Shaping a minibinder for a Corynebacterium Panacea domain

The target is a Panacea domain-containing protein from Corynebacterium, and the sequence used here may cover just one of its domains.

Target sequence: MKQYSARDIAEWFVAWAEEIEDAELSSLQLQKLLYYAKAHVMRQHHGMSLFSDRMEAWSNGPVIPSLFNELRTFENRPIDSSRFVSPDFDWDNFREVEKDLVEVWDKYGGYCSWVLRNMTREEDPWRKNFTTDSQPIEIPDADLKELLGHVGNKVFR

The site centers on the target's Gly110, Tyr111 and Cys112 loop and the helix that follows, which carries Trp114, Val115, Asn118, Met119 and Glu122. Nearby lie Val155, Phe156 and an acidic stretch from Glu21 to Glu24. The binder has 69 residues and meets this surface with its opening loop and two helices.

Starting binder: SFNFRGMSREERARYLREQIAVAEFMIRKFQGELRAASRAGDKAEAKEVRDALIEAYRVLDELQELLAQ

All structures and binding outcomes here are computed, and none has been measured. Each variant makes one or two swaps in the binder and is compared with the parent sequence, meaning the best design so far.

1. What happens on swapping tyrosine 15 to leucine? Computed binding goes up. The tyrosine hydrogen-bonds to the backbone of target Asp106 and rests against Gly110 and Tyr111, while leucine keeps only the Tyr111 contact. Elsewhere, binder Arg5 and Arg28 gain hydrogen bonds to the backbone of target Glu21 and Arg157, though Arg5 loses its salt bridge to target Asp22 and binder Phe2 leaves target Cys112. The benefit may come from this wider rearrangement. Leu15 joins the parent sequence.

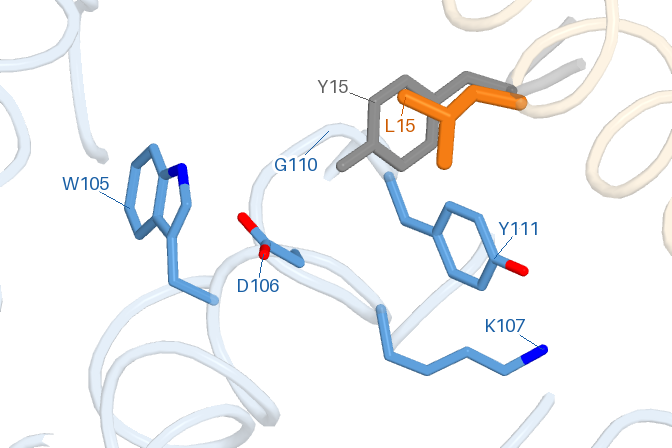
Tyrosine 15 to leucine near target Asp106, Gly110 and Tyr111, with the old side chain gray, the new one orange and target residues blue. Here and below, any dashes link polar atoms that lie close in one sampled model; only those that persist from model to model count as bonds in the text.

2. How does the binder take phenylalanine 4 to leucine together with alanine 56 to leucine? Predicted affinity decreases sharply, and no reliable binding pose emerges. In the parent, Phe4 lies against target Gly110 and Ala56 against target Trp114. Leucine could cover too little at the first spot or crowd the second, but the pair cannot tell us which.

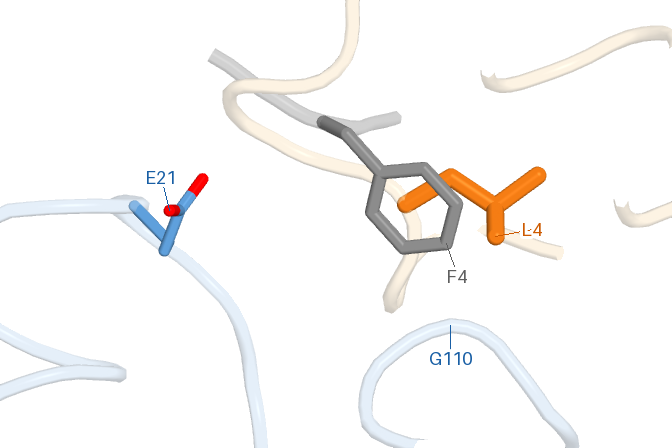
Phenylalanine 4 to leucine, overlaid on the parent's pose, with target Glu21 and Gly110.

3. What does phenylalanine 25 to methionine do? Computed binding goes down. The ring sits against target Glu122, Val155 and Phe156, whereas the slender methionine only grazes Glu122 and Phe156. Losing that broad surface probably costs more here than binder Phe2 recovers through new contacts with target Ala23, Glu24 and Gln29.

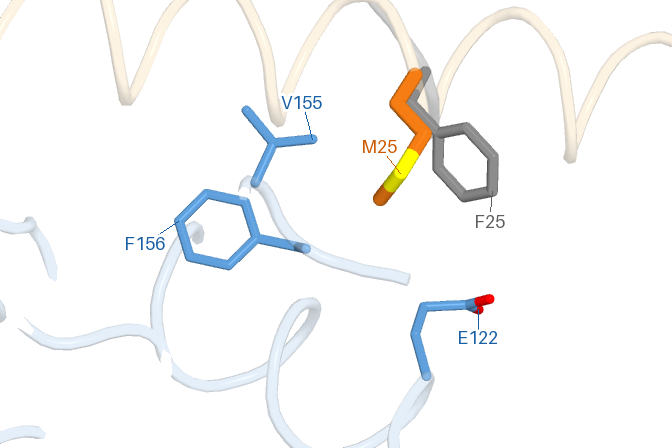
Phenylalanine 25 to methionine beside target Glu122, Val155 and Phe156.

4. What about glutamine 19 to methionine plus alanine 23 to tyrosine? There is a large decrease in predicted affinity, with no trustworthy pose. Binder Gln19 hydrogen-bonds to the backbone of target Gly110 and Cys112 and touches Tyr111 and Val115, while binder Ala23 sits against target Trp114. Methionine cannot replace the amide's hydrogen bonds, and tyrosine may not fit in alanine's space. Either could be responsible.

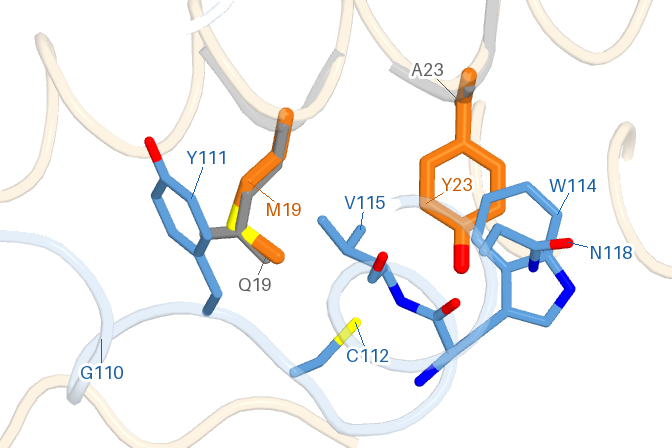
Glutamine 19 to methionine and alanine 23 to tyrosine, overlaid on the parent's pose, with target Gly110, Cys112 and Trp114.

5. How do alanine 23 to lysine and phenylalanine 25 to aspartate fare? Computed binding goes down steeply, and the binder has no convincing placement. Both swaps put charges where nonpolar side chains meet the target, position 23 at Trp114 and position 25 at Glu122, Val155 and Phe156. Burying a charge is costly, and target Glu122 may also repel the aspartate.

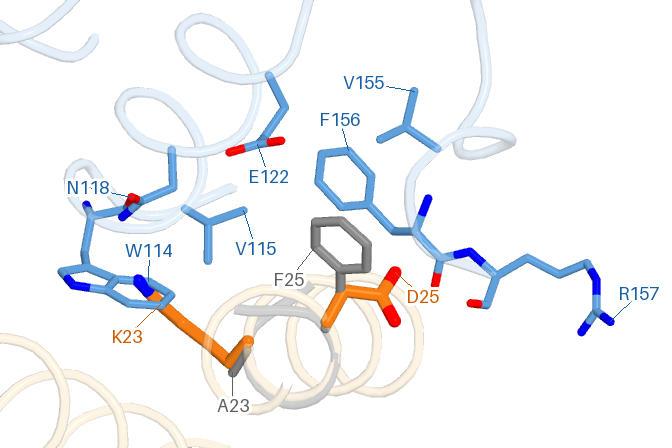
Alanine 23 to lysine and phenylalanine 25 to aspartate, overlaid on the parent's pose, with target Trp114, Glu122 and Phe156.

6. What follows from phenylalanine 25 to valine with alanine 56 to threonine? Predicted affinity decreases by a wide margin. Valine makes no lasting contact with the target patch the ring covered, while threonine still touches target Trp114. The bonds gained by binder Arg5 and Arg28 in the first variant also disappear. Lost packing may contribute, as may the poor helix-forming tendency of both new residues.

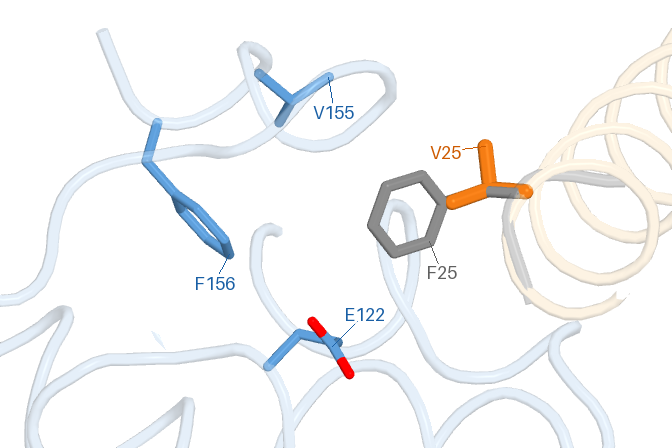
Phenylalanine 25 to valine near target Glu122, Val155 and Phe156.

7. What is the effect of phenylalanine 30 to tryptophan? Predicted affinity increases. The phenylalanine only brushes target Asn118, but the larger indole ring reaches target Trp114. That added aromatic contact likely explains the gain, which comes even as binder Arg28 loses its hydrogen bond to target Arg157. Trp30 is carried forward.

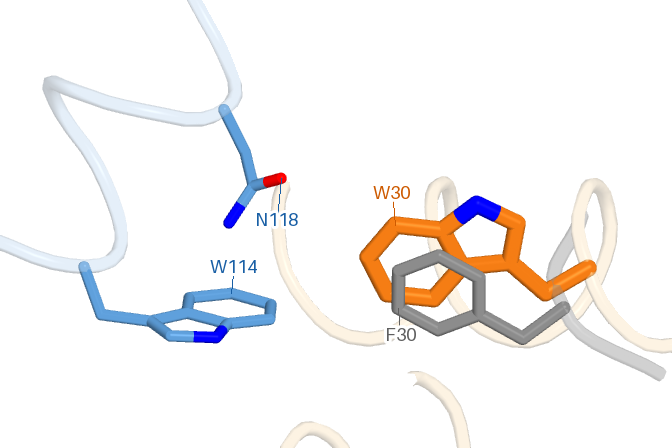
Phenylalanine 30 to tryptophan beside target Trp114 and Asn118.

8. How does the complex respond to arginine 5 to glutamate? Computed binding goes down a long way. In this parent, the arginine makes only glancing contact with target Glu21 and Asp22, and the swap puts a negative charge close to Asp22. Repulsion is the likely cause, since charges interact without needing tight packing.

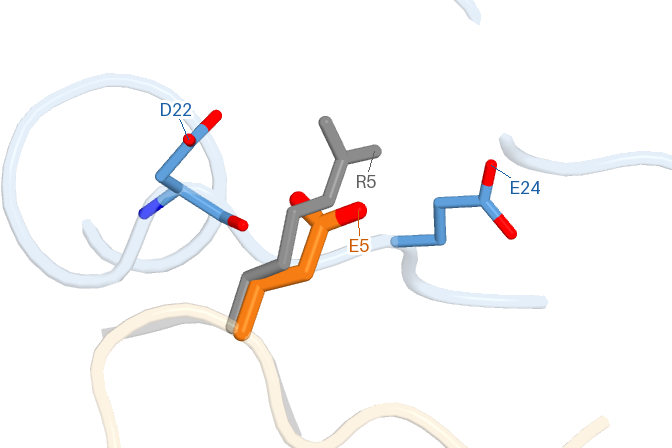
Arginine 5 to glutamate near target Asp22 and Glu24.

9. What comes of phenylalanine 2 to tyrosine? Predicted affinity stays about the same. The phenylalanine touches target Gly110 in this parent, and the tyrosine holds no steady contact, which suggests that this interaction contributes little. The parent sequence stands.

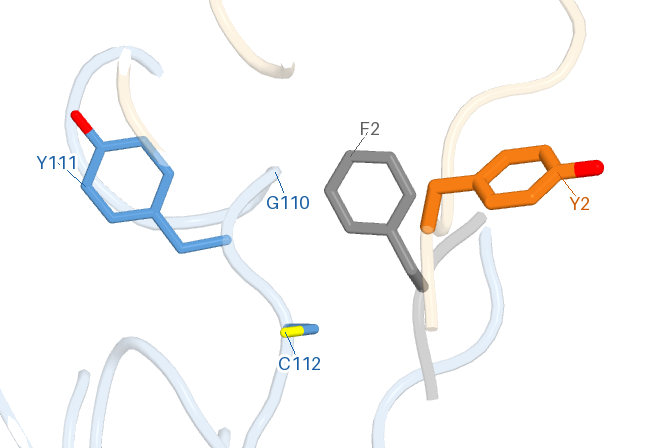
Phenylalanine 2 to tyrosine near target Gly110, Tyr111 and Cys112.

10. Where do glutamate 11 to valine and arginine 39 to aspartate take the design? Computed binding goes up. Neither position has a persistent contact with the target before or after, so the contacts do not explain the gain, and neither swap can be credited alone. Both enter the parent sequence.

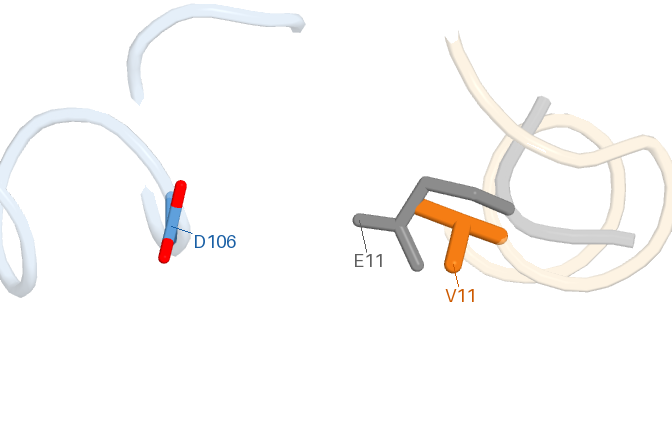
Glutamate 11 to valine, with target Asp106.

11. What happens with glutamine 19 to tryptophan and lysine 29 to asparagine? Predicted affinity decreases greatly, leaving no dependable pose. A bulky ring replaces the amide that bonds to the backbone of target Gly110 and Cys112. Meanwhile, neutral asparagine cannot make the lysine's salt bridge to target Glu122. Both losses may play a part.

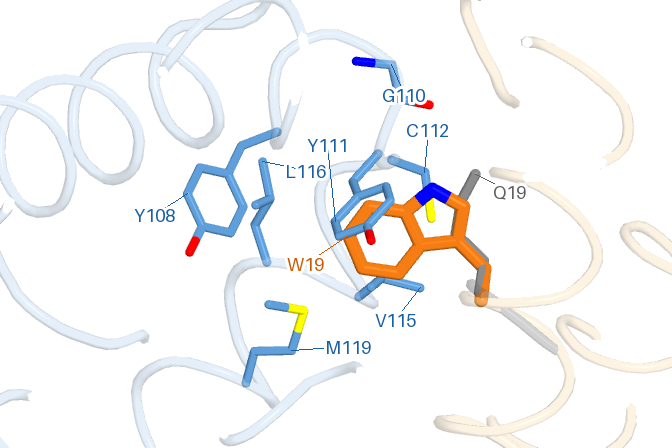
Glutamine 19 to tryptophan, overlaid on the parent's pose, with target Gly110, Tyr111, Cys112 and Val115.

12. And phenylalanine 2 to tryptophan? Computed binding holds level. The phenylalanine now rests on target Cys112, and tryptophan does the same. The extra ring area finds no new partner, and the swap is not kept.

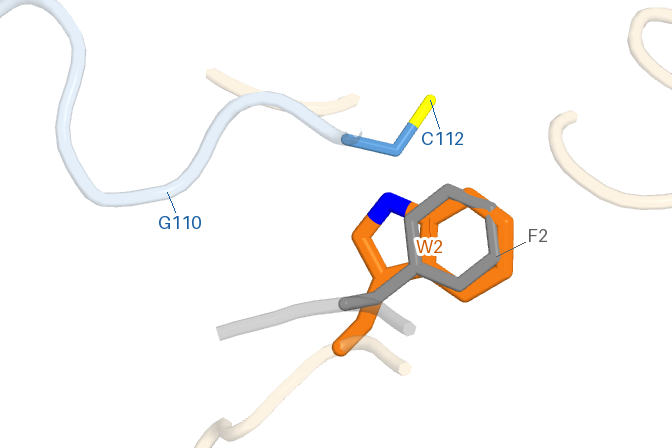
Phenylalanine 2 to tryptophan beside target Gly110 and Cys112.

13. How does valine 22 to phenylalanine combine with phenylalanine 25 to methionine? Predicted affinity is essentially unchanged. Val22 touches target Val115, Met119 and Phe156, and the new ring gives up Phe156 while adding Trp114 and Asn118. Met25 has no stable contact, and binder Met26 loses target Asn118. Since Met25 alone lowered computed binding in an earlier parent, Phe22 may be compensating, though the backgrounds differ. Neither swap is adopted.

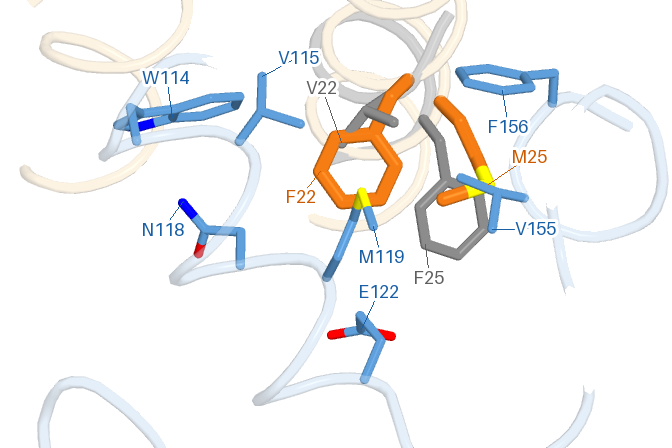
Valine 22 to phenylalanine and phenylalanine 25 to methionine, with target Trp114, Asn118, Met119 and Phe156.

14. What results from phenylalanine 25 to leucine alongside lysine 29 to asparagine? Computed binding goes down. Leucine keeps just a faint contact with target Phe156, and asparagine skims target Glu122 without a salt bridge. Removing the lysine's charge from beside target Arg127 apparently does not make up for the losses.

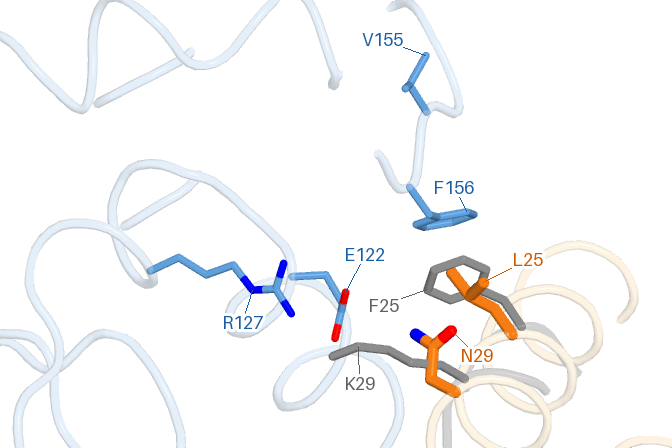
Phenylalanine 25 to leucine and lysine 29 to asparagine near target Glu122, Arg127 and Phe156.

15. What do glutamine 19 to tyrosine and alanine 56 to glycine bring? They bring a steep decrease in predicted affinity and no credible pose. Tyrosine is unlikely to reproduce the glutamine's bonds to target Gly110 and Cys112. Glycine removes the methyl group facing target Trp114 and may loosen the binder's second helix. Again, the two effects cannot be separated.

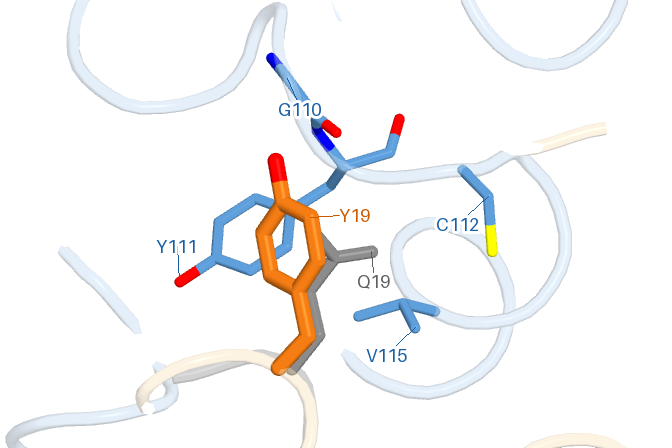
Glutamine 19 to tyrosine, with target Gly110, Tyr111, Cys112 and Val115.

16. What does asparagine 3 to glycine change? Computed binding barely moves, although the pose shifts. The asparagine touches target Ala23 and Glu24 and hydrogen-bonds to the Glu24 backbone. Glycine keeps none of this, and binder Phe2 slips off target Cys112. These contacts at the binder's tip seem dispensable, but the parent keeps Asn3.

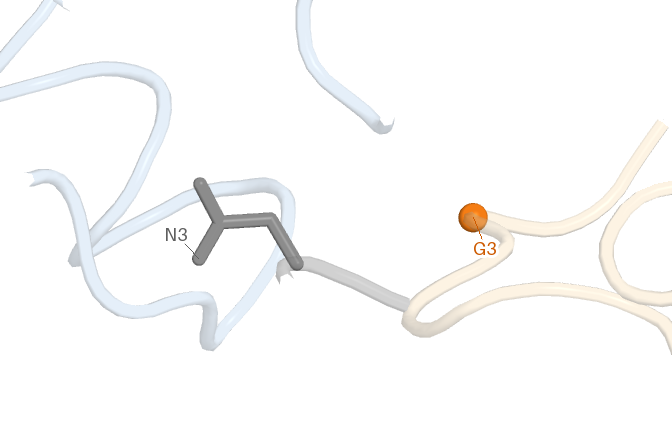
Asparagine 3 to glycine, with the old binder overlaid on the new pose and no target residue close enough to draw.

17. What does valine 22 to phenylalanine do by itself? Predicted affinity remains about where it was. The ring keeps valine's target partners, Val115, Met119 and Phe156, and adds Trp114 and Asn118, while binder Arg28 regains its bond to target Arg157. However, binder Phe25 loses target Glu122 and binder Met26 loses target Asn118, so gains and losses may cancel. Val22 stays.

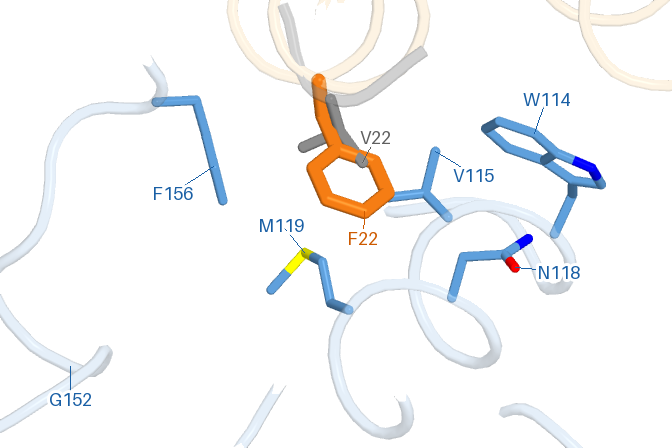
Valine 22 to phenylalanine among target Trp114, Val115, Asn118, Met119 and Phe156.

18. How about glutamate 55 to methionine? There is no real change in computed binding. The glutamate lies against target Trp114, whereas methionine hardly reaches it. A more hydrophobic side chain does not automatically pack better, and the parent is retained.

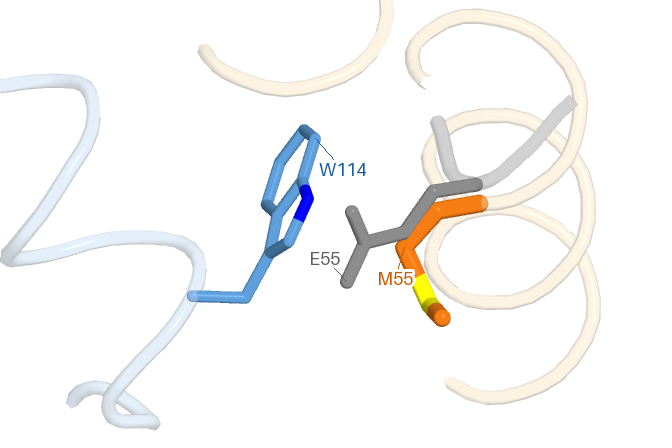
Glutamate 55 to methionine beside target Trp114.

19. What is the outcome of alanine 21 to methionine? Predicted affinity holds steady. Both side chains only graze target Phe156, so the extra length appears to add nothing at this edge of the interface. The swap is dropped.

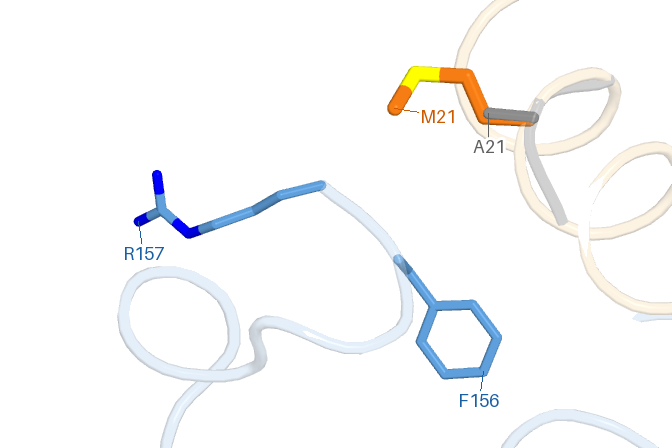
Alanine 21 to methionine near target Phe156 and Arg157.

The best design overall is variant 10, which differs from the start by Val11, Leu15, Trp30 and Asp39. Its computed binding is far above that of the starting binder, and its interface is predicted with confidence.

Final binder: SFNFRGMSREVRARLLREQIAVAEFMIRKWQGELRAASDAGDKAEAKEVRDALIEAYRVLDELQELLAQ

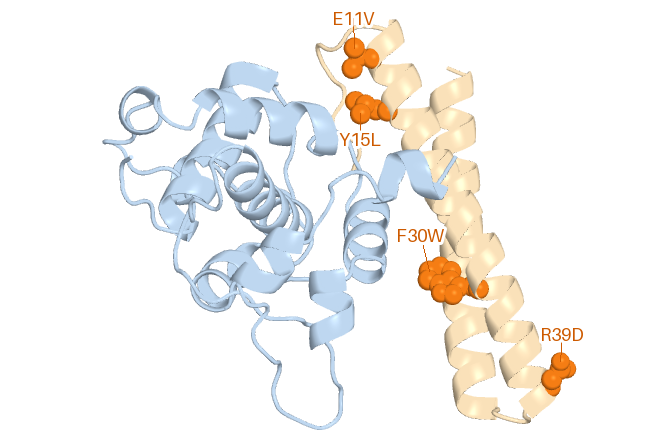
The final complex, with the target pale blue, the binder pale orange and side chains that differ from the start as orange spheres.

So what does this target want? The predictions favor a close wrap around target Trp114, supplied by binder Ala23, Met26, Trp30, Glu55, Ala56 and Val59. Tryptophan is preferred to phenylalanine at position 30. Alanine is the safest choice at binder positions 23 and 56, although their replacements were only tried in pairs. Along the binder's first helix, the predictions favor leucine at 15 against target Tyr111, a nonpolar valine or phenylalanine at 22, and phenylalanine at 25 over target Val155 and Phe156.

The favored polar contacts are binder Gln19 with the backbone of target Gly110 and Cys112, binder Lys29 with target Glu122, and binder Arg5 with target Asp22. Every variant lacking Gln19 loses its pose, though each carries a second swap. The predictions argue against a negative charge at binder position 5, giving up the amide at 19, or shrinking 25 without added packing nearby. The swaps tried at binder positions 2, 3, 21 and 55 leave predicted affinity about the same.